Changes to a nanobody against a nitroreductase family protein from Marispirochaeta

The starting design was a nanobody of 126 residues, modelled with all three of its CDR loops against one face of the target. CDR2 lay over a largely greasy stretch of helix, while CDR3 reached toward a patch of positive charge. The target was a nitroreductase family protein from Marispirochaeta, and the sequence used may be only one domain of it. Both chains are numbered sequentially from their first residue, so the nanobody numbers do not follow an antibody scheme.

Target sequence: MIEKIIKQRKSVRIFNNQEVSIDEIYELLDIARFAPSGKNRQPWKLKIIEKADKEGFLSLIQNKYKNEKLPGSLGISLQAISQSDKLILVFNPYSYSEDSYSKNTMLMDTQSIGAFIQCFLLLLTERGISTLWINDIYHVKEKIERKYADNKHEVIAAIAIGYSHKERKYNIRKELDEIIL

Starting nanobody sequence: QVQLVESGGGLVQAGDSLRLSCAASGRTEDFLLNGWFRQALGKEREFVAVIIGNLDITYYTDSVKGRFTISRDNAKNTVYLQMNSLKPEDTAVYYCARDYDVADDNYSSPSEYDYWGQGTQVTVSS

Predicted complex (target, then binder):
Amino acid sequence: MIEKIIKQRKSVRIFNNQEVSIDEIYELLDIARFAPSGKNRQPWKLKIIEKADKEGFLSLIQNKYKNEKLPGSLGISLQAISQSDKLILVFNPYSYSEDSYSKNTMLMDTQSIGAFIQCFLLLLTERGISTLWINDIYHVKEKIERKYADNKHEVIAAIAIGYSHKERKYNIRKELDEIIL
Amino acid sequence: QVQLVESGGGLVQAGDSLRLSCAASGRTEDFLLNGWFRQALGKEREFVAVIIGNLDITYYTDSVKGRFTISRDNAKNTVYLQMNSLKPEDTAVYYCARDYDVADDNYSSPSEYDYWGQGTQVTVSS
């Protein structure tokens, strides 16, 4: 069961019009928050942006690049965000609030956030909900933090969420002997 | 099964315009990547232009920027390449390419595209 879900989870960039229930999102987040974290720090804060509110997010990128070239990877991410039903911004609440935020603590918190996100992606996959884990929102990092986090939290990732009709290509995986030292 | 058919190629003089069309059999509203490539005699196939998703985000290779415009008509399942101010260097077989997905956001690589047309010849004389 878990093995099948891990193999089924894939990055999806085209979504249909079907709504994802906000109640289901909250249910799955309530489970995903049991992800492990270094020293049990649980270094995640979330902002959920629903379809009706997505224009505000898209305009941040459109305004920044109004007179500038849109970076190539960001164009594909914008397309996925615009079609998705929900967008979740994932923040680290400690990056700006701690006086002595060491590199080791930052690495630990970043790994912990990755564990949270993967737990959430697997839960969504089990429910037949498609996702894209987006990192290239760093092009608009400061604008996102100002608008959605009052400059108090560092944005780490975005997750586009929706249903899709199409089977996606699976990425090629390295063989086991290529990853064992 | 989706088939892509290009049309609109031909022999023209430098400075002329042509519009290429790429019609798809069946519905195409789900294609993420809608692009054009070209292959000159003795050269590798190279990226020309792509129009991405519902936001119609476009990218062009540098040599055609400002002269070529990619667009689409979803009602006709058709992608267009308007080629203005043609130069002899634009002489090539032009291929329509489309795909439902992209690995690693690499829209300019031919290997990202599973659906290809047969090609249409564009020849620009001086």

In the starting model, I52, L55 and I57 of the binder's CDR2 covered the target's G75, I76, L78, Q79 and S82, with I57 also touching L70. The backbones of binder N54 and L55 hydrogen-bonded to target Q79, and the side chain of binder Y59 hydrogen-bonded to the backbone of target G72. In CDR1, binder L32 sat against target R13 and I14, and binder D30 paired with target K166. The acids of CDR3 faced basic target residues: D99 and D114 met K169, D105 met R13, and D101 met both R13 and R168. Binder V102 lay against target I76. One awkward spot was binder K65, close to target K69 with the same charge.

Every effect described here comes from how a structure prediction model scored the interface; the structures and outcomes are computed, and nothing was measured. Each variant was compared with the best design so far, called the reference, which at first was the starting design.

The first variant carried G53->Y, Y59->K and D105->W, and its predicted affinity for the target worsened. In the reference, G53 made only slight contact with target Q79, Y59 hydrogen-bonded to the backbone of G72, and D105 paired with R13 and touched S73. The model did not place any of the three new side chains reliably. Trading the aromatic ring of Y59 for a charged chain may have contributed, but the three changes came together and the blame cannot be divided. The reference stayed as it was.

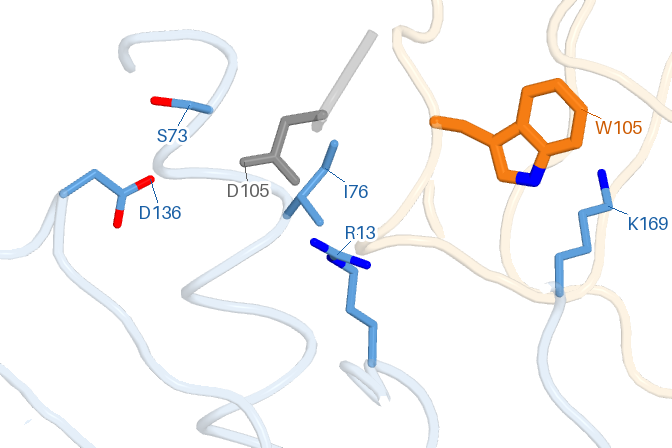
Close-up of D105->W laid onto the earlier design's pose, with the old side chain in gray, the new one in orange and target residues R13, S73, I76, D136 and K169 in blue. Dashes in these pictures mark polar contacts in a single prediction; only those that persist from model to model count as bonds in the text.

Next came L32->P, and the short version is likely worse binding. L32 of the binder had rested against target R13 and I14, and the position of the proline was uncertain. Proline is smaller than leucine, so it probably covered less of that surface. The reference was kept.

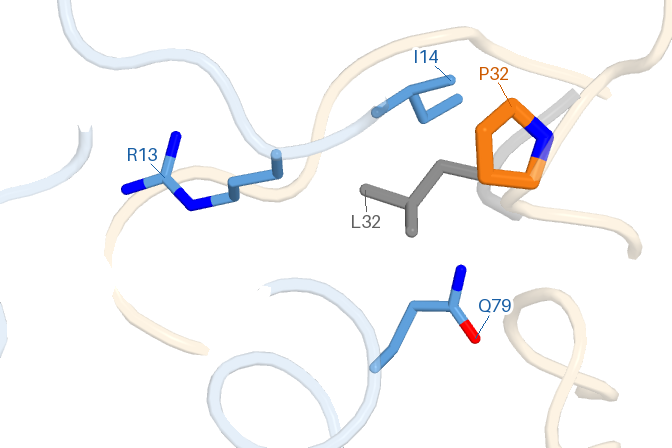
Close-up of L32->P laid onto the earlier design's pose, with target residues R13, I14 and Q79.

The binder bearing D114->L was predicted to underperform the reference. D114 had formed a salt bridge with target K169, and the model gave no dependable position for the leucine. An uncharged side chain cannot replace that ionic pairing, which is the likely reason for the drop. The reference did not change.

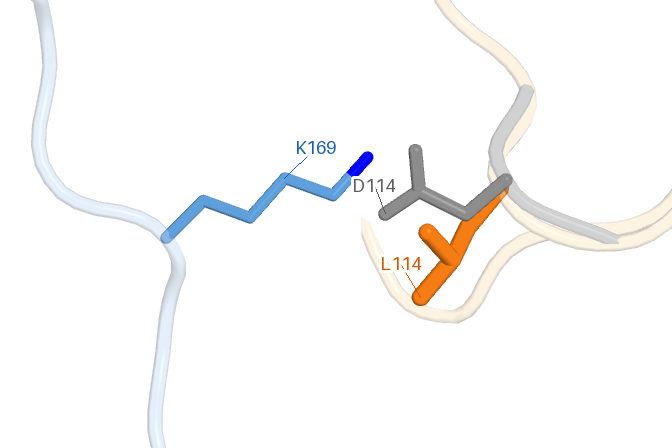
Close-up of D114->L laid onto the earlier design's pose, with target residue K169.

Scoring N54->T with Y107->P suggested better binding to the target, and this variant became the new reference. T54 kept the backbone hydrogen bond to target Q79 and added one from its side chain. Y107 had made little contact with target G72 and I76, whereas P107 lay firmly against both. Elsewhere, binder I52 gained G75, I57 gained Y65, and D62 formed a salt bridge with K69. In exchange, L55 lost L78, I57 lost L70, and V102 lost its backbone hydrogen bond to R13. The extra contacts at 54 and 107 probably helped, but the pair was not separated.

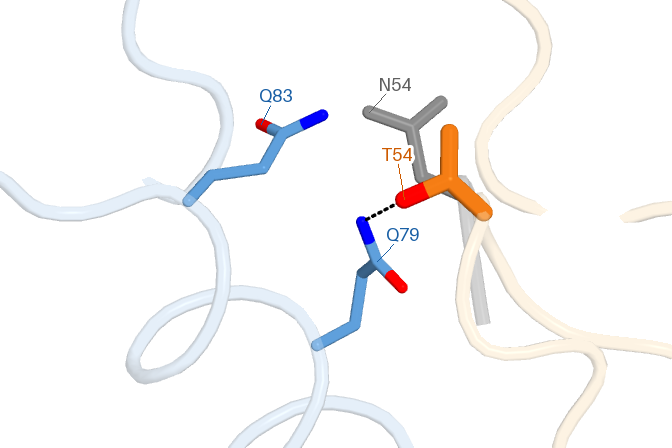
Close-up of N54->T, with target residues Q79 and Q83.

Judged against this new reference, the variant with L32->Y and D99->Q had a far looser predicted hold on the target. L32 now sat against target Q79, and D99 held a salt bridge with K169. Neither replacement was placed with confidence. Tyrosine is larger and more polar than leucine, so it may have suited the spot at 32 poorly, though the share owed to each change is unknown. The reference carried on unchanged.

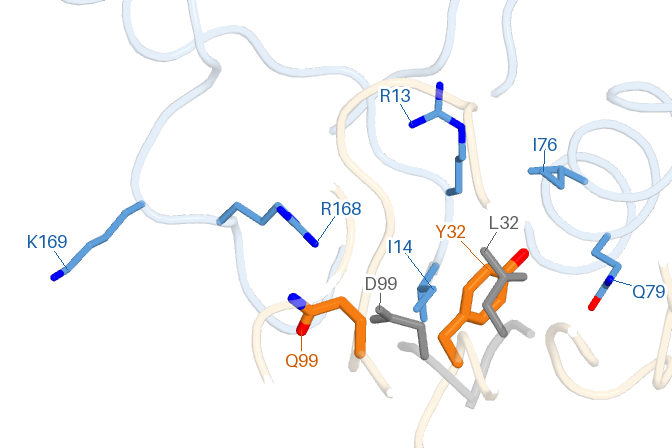
Close-up of L32->Y and D99->Q, with target residues R13, I14, I76, Q79, R168 and K169.

With G53->R and I57->F, predicted affinity for the target worsened by a wide margin. G53 had only grazed target Q79, while I57 nestled against Y65, G75 and L78. The model was unsure where either new side chain went. Both are bulkier than the residues they replaced, so crowding is a plausible cause, but this variant could not say at which position. It was not carried forward.

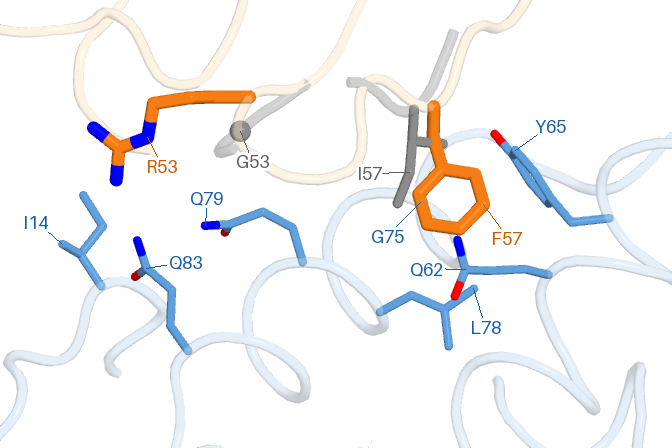
Close-up of I57->F and G53->R, with target residues I14, Q62, Y65, G75, L78, Q79 and Q83.

The short version for L55->Y, D99->P and P107->Y is likely much worse binding. The last of these restored the tyrosine of the starting design. In the reference, L55 touched target S82 and hydrogen-bonded to Q79 through its backbone, D99 paired with K169, and P107 covered G72 and I76. None of the new side chains had a trustworthy position. A larger, more polar residue at 55 may have fitted less well, but with three changes at once that remains a guess. The reference held.

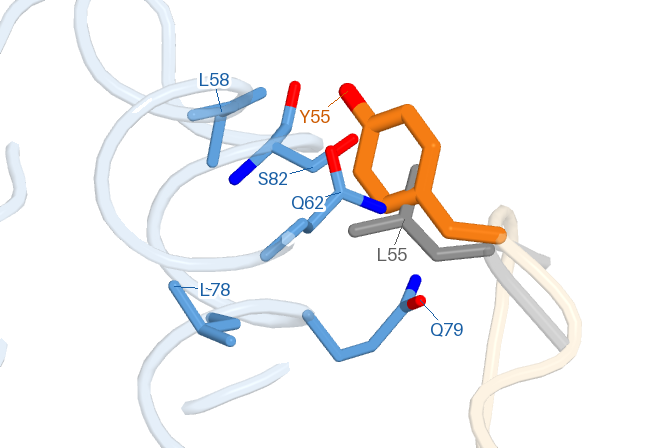
Close-up of L55->Y laid onto the earlier design's pose, with target residues L58, Q62, L78, Q79 and S82.

The binder bearing L33->E was predicted to fall far short of the reference. L33 had pressed against target I76, one greasy side chain on another. The glutamate could not be placed reliably, but a negative charge facing isoleucine is a poor match, and this was the only change made. The reference stayed.

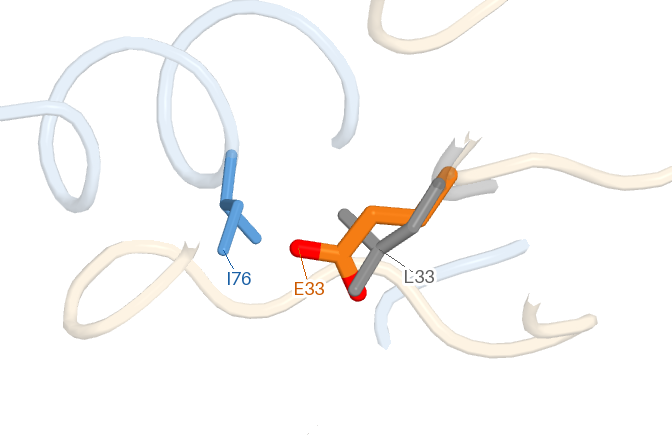
Close-up of L33->E laid onto the earlier design's pose, with target residue I76.

Scoring I57->L with P107->L suggested poorer binding to the target. L57 kept G75 and L78 but exchanged target Y65 for L70, and L107 touched the same G72 and I76 that P107 had. Binder L55 gained L78, while Y59 gained contact with L70 and a side-chain hydrogen bond to the backbone of P71. Against that, I52 lost G75 and I76, and D62 lost its salt bridge with K69. With gains and losses this mixed, the contacts do not clearly explain the result. The reference was retained.

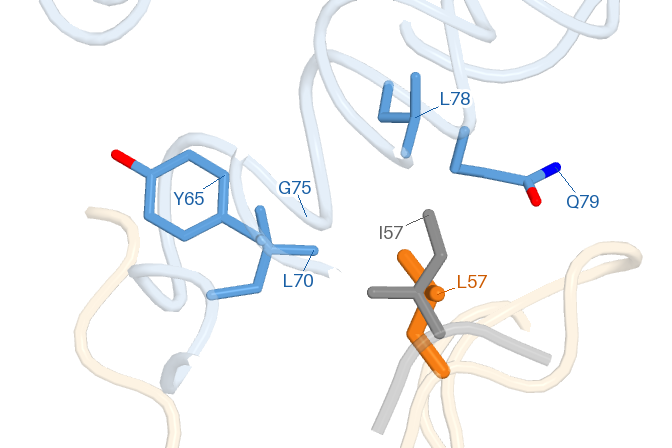
Close-up of I57->L, with target residues Y65, L70, G75, L78 and Q79.

Judged against the reference, the variant with L33->V and Y59->N had a looser predicted hold on the target. V33 made only faint contact with target I76, which L33 had covered. N59 hydrogen-bonded to the backbone of L70, where Y59 had lain against G72. Binder L32 gained R13, I14 and I76, but I57 lost Y65, V102 lost its contact with R13, and the side chain of D101 lost a hydrogen bond to the backbone of K169. Valine is shorter than leucine, which may account for the weaker contact at 33. The reference was unchanged.

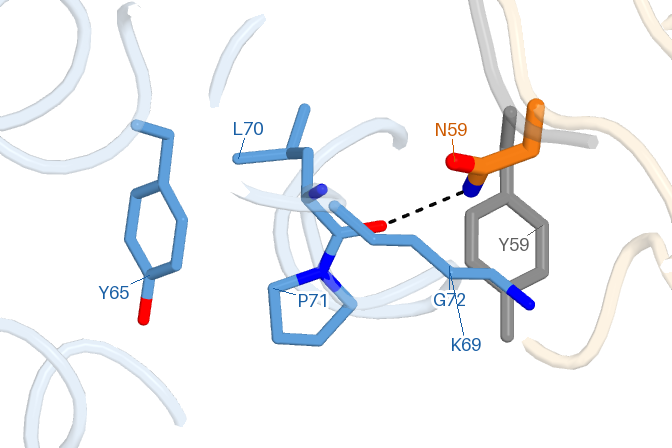
Close-up of Y59->N, with target residues Y65, K69, L70, P71 and G72.

With D30->N, D56->G and D99->T, predicted affinity for the target improved, and the variant became the reference. Positions 30 and 56 had no lasting contact with the target before or after. T99 only brushed K169, so the salt bridge made by D99 was gone. Elsewhere, binder L32 gained R13, L55 gained L78, and D101 formed a salt bridge with R13. Those gains may have offset the lost pairing, but the contacts do not show which of the three changes mattered.

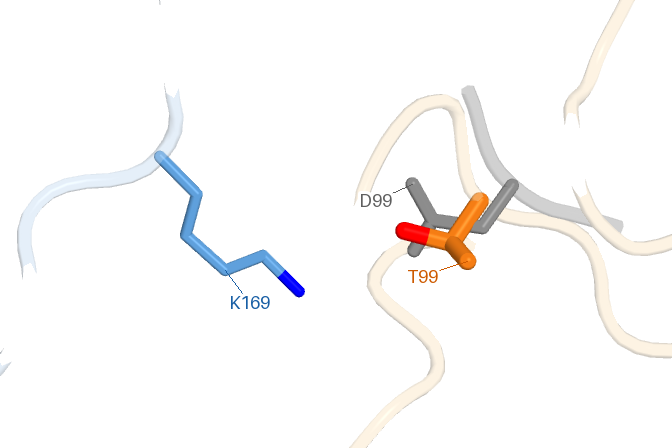
Close-up of D99->T, with target residue K169.

The short version for E29->L with G53->R is likely much worse binding. E29 had held a salt bridge with target K166, and L29 found no lasting partner. R53 lay along target Q79, and binder I52 also gained Q79, but T54 lost its side-chain hydrogen bond to that same residue. The loss of these polar links may have outweighed the added contact, though the two changes cannot be told apart here. The reference remained in place.

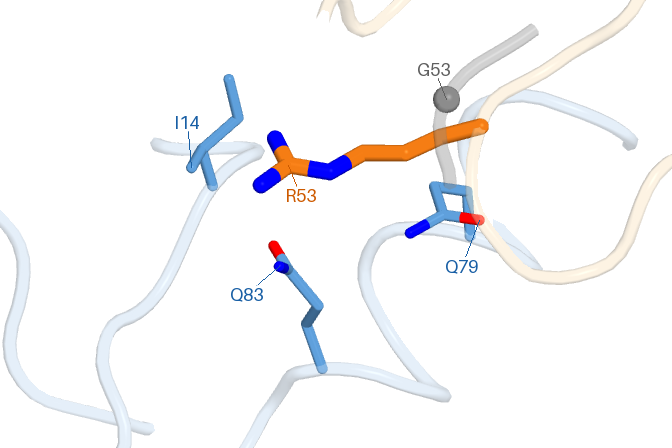
Close-up of G53->R, with target residues I14, Q79 and Q83.

The binder bearing D105->G was predicted to outperform the reference, and it took over that role. This is a surprising result on contacts alone. D105 had paired with target R13 and touched I76, while G105 made only light contact with R13, S73 and I76. Binder L32 also lost R13, and D101 lost its salt bridge with R13. The one gain was a hydrogen bond from D104 to target N171. These contacts do not explain the improvement.

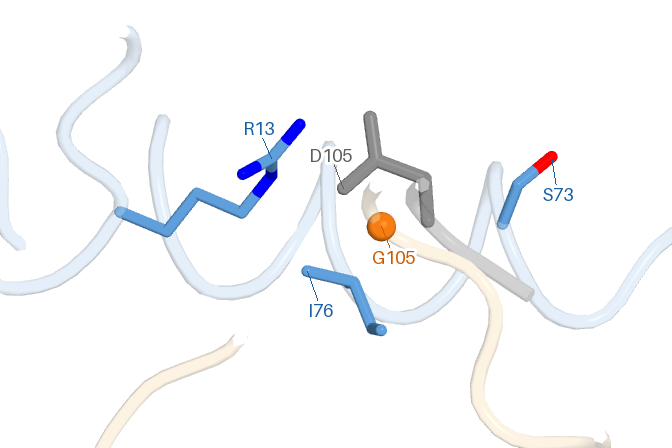
Close-up of D105->G, with target residues R13, S73 and I76.

Scoring D101->E with D114->L suggested poorer binding to the target. E101 lay against K169 but lost the backbone hydrogen bond that D101 had made to it, and L114 scarcely reached K169, where D114 had formed a salt bridge. Hydrogen bonds from T99 to K169, and from the backbones of V102 to R13 and A103 to N171, also disappeared. Losing the negative charge at 114 is a likely contributor, in line with the earlier variant that changed only that residue. The part played by E101 is unresolved. The reference was kept.

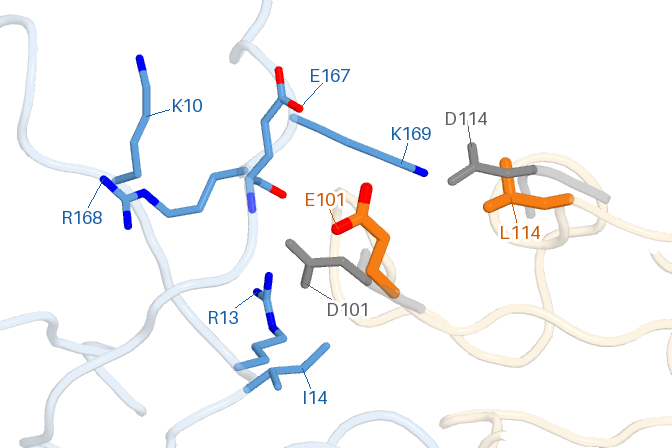
Close-up of D101->E and D114->L, with target residues K10, R13, I14, E167, R168 and K169.

Judged against the reference, the variant with G53->R alone had a far looser predicted hold on the target. R53 again lay along target Q79, and T54 again lost its side-chain hydrogen bond there. Arginine is far larger than glycine, and its bulk may have disturbed the neighbouring contact. Here nothing else had changed, so the penalty belongs to position 53. The reference stood.

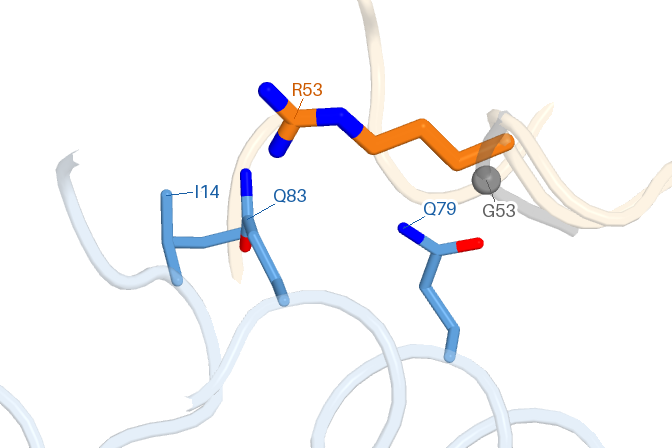
Close-up of G53->R on its own, with target residues I14, Q79 and Q83.

The best design overall was therefore the variant that introduced D105->G. It differs from the starting nanobody by D30->N, N54->T, D56->G, D99->T, D105->G and Y107->P, and it was predicted to bind far better than the start, with moderate confidence in the modelled interface.

Best nanobody sequence: QVQLVESGGGLVQAGDSLRLSCAASGRTENFLLNGWFRQALGKEREFVAVIIGTLGITYYTDSVKGRFTISRDNAKNTVYLQMNSLKPEDTAVYYCARTYDVADGNPSSPSEYDYWGQGTQVTVSS

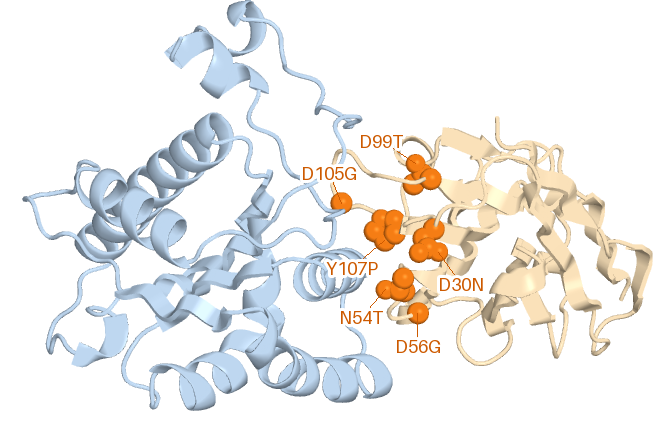
The whole complex, with the target in pale blue, the binder in pale orange and the side chains that differ from the start as orange spheres.

For this target, the predictions favor a greasy centre with polar and charged contacts around it. The centre is formed by binder L33, I52, L55 and I57 against the target's Y65, G75, I76, L78 and the carbon-rich parts of Q79 and S82. L33 has the clearest support: glutamate alone was heavily penalised, and valine did worse in company with another change. The replacements tried at 55 and 57 also fared worse, but always alongside other changes, and I52 was never varied. Leucine looks best at 32, where proline alone was worse and tyrosine did badly as part of a pair.

Beside that centre, position 53 should stay glycine, since arginine there was costly even by itself. A small polar residue such as threonine suits 54, where it can hydrogen-bond to target Q79, and proline suits 107, against G72 and I76, although those two arrived together. An aromatic residue at 59 seems preferable to lysine or asparagine, again judged only from combined changes.

At the basic patch, D114 is worth keeping for target K169, because leucine alone was worse. More acid is not always better, however: glycine at 105 beat aspartate despite losing a salt bridge with R13, and threonine at 99 was accepted within an improved combination. The things to avoid are charge facing I76, bulk at 53, and the loss of the acid at 114. The separate effects of changes at 29, 30, 56 and 101 remain open.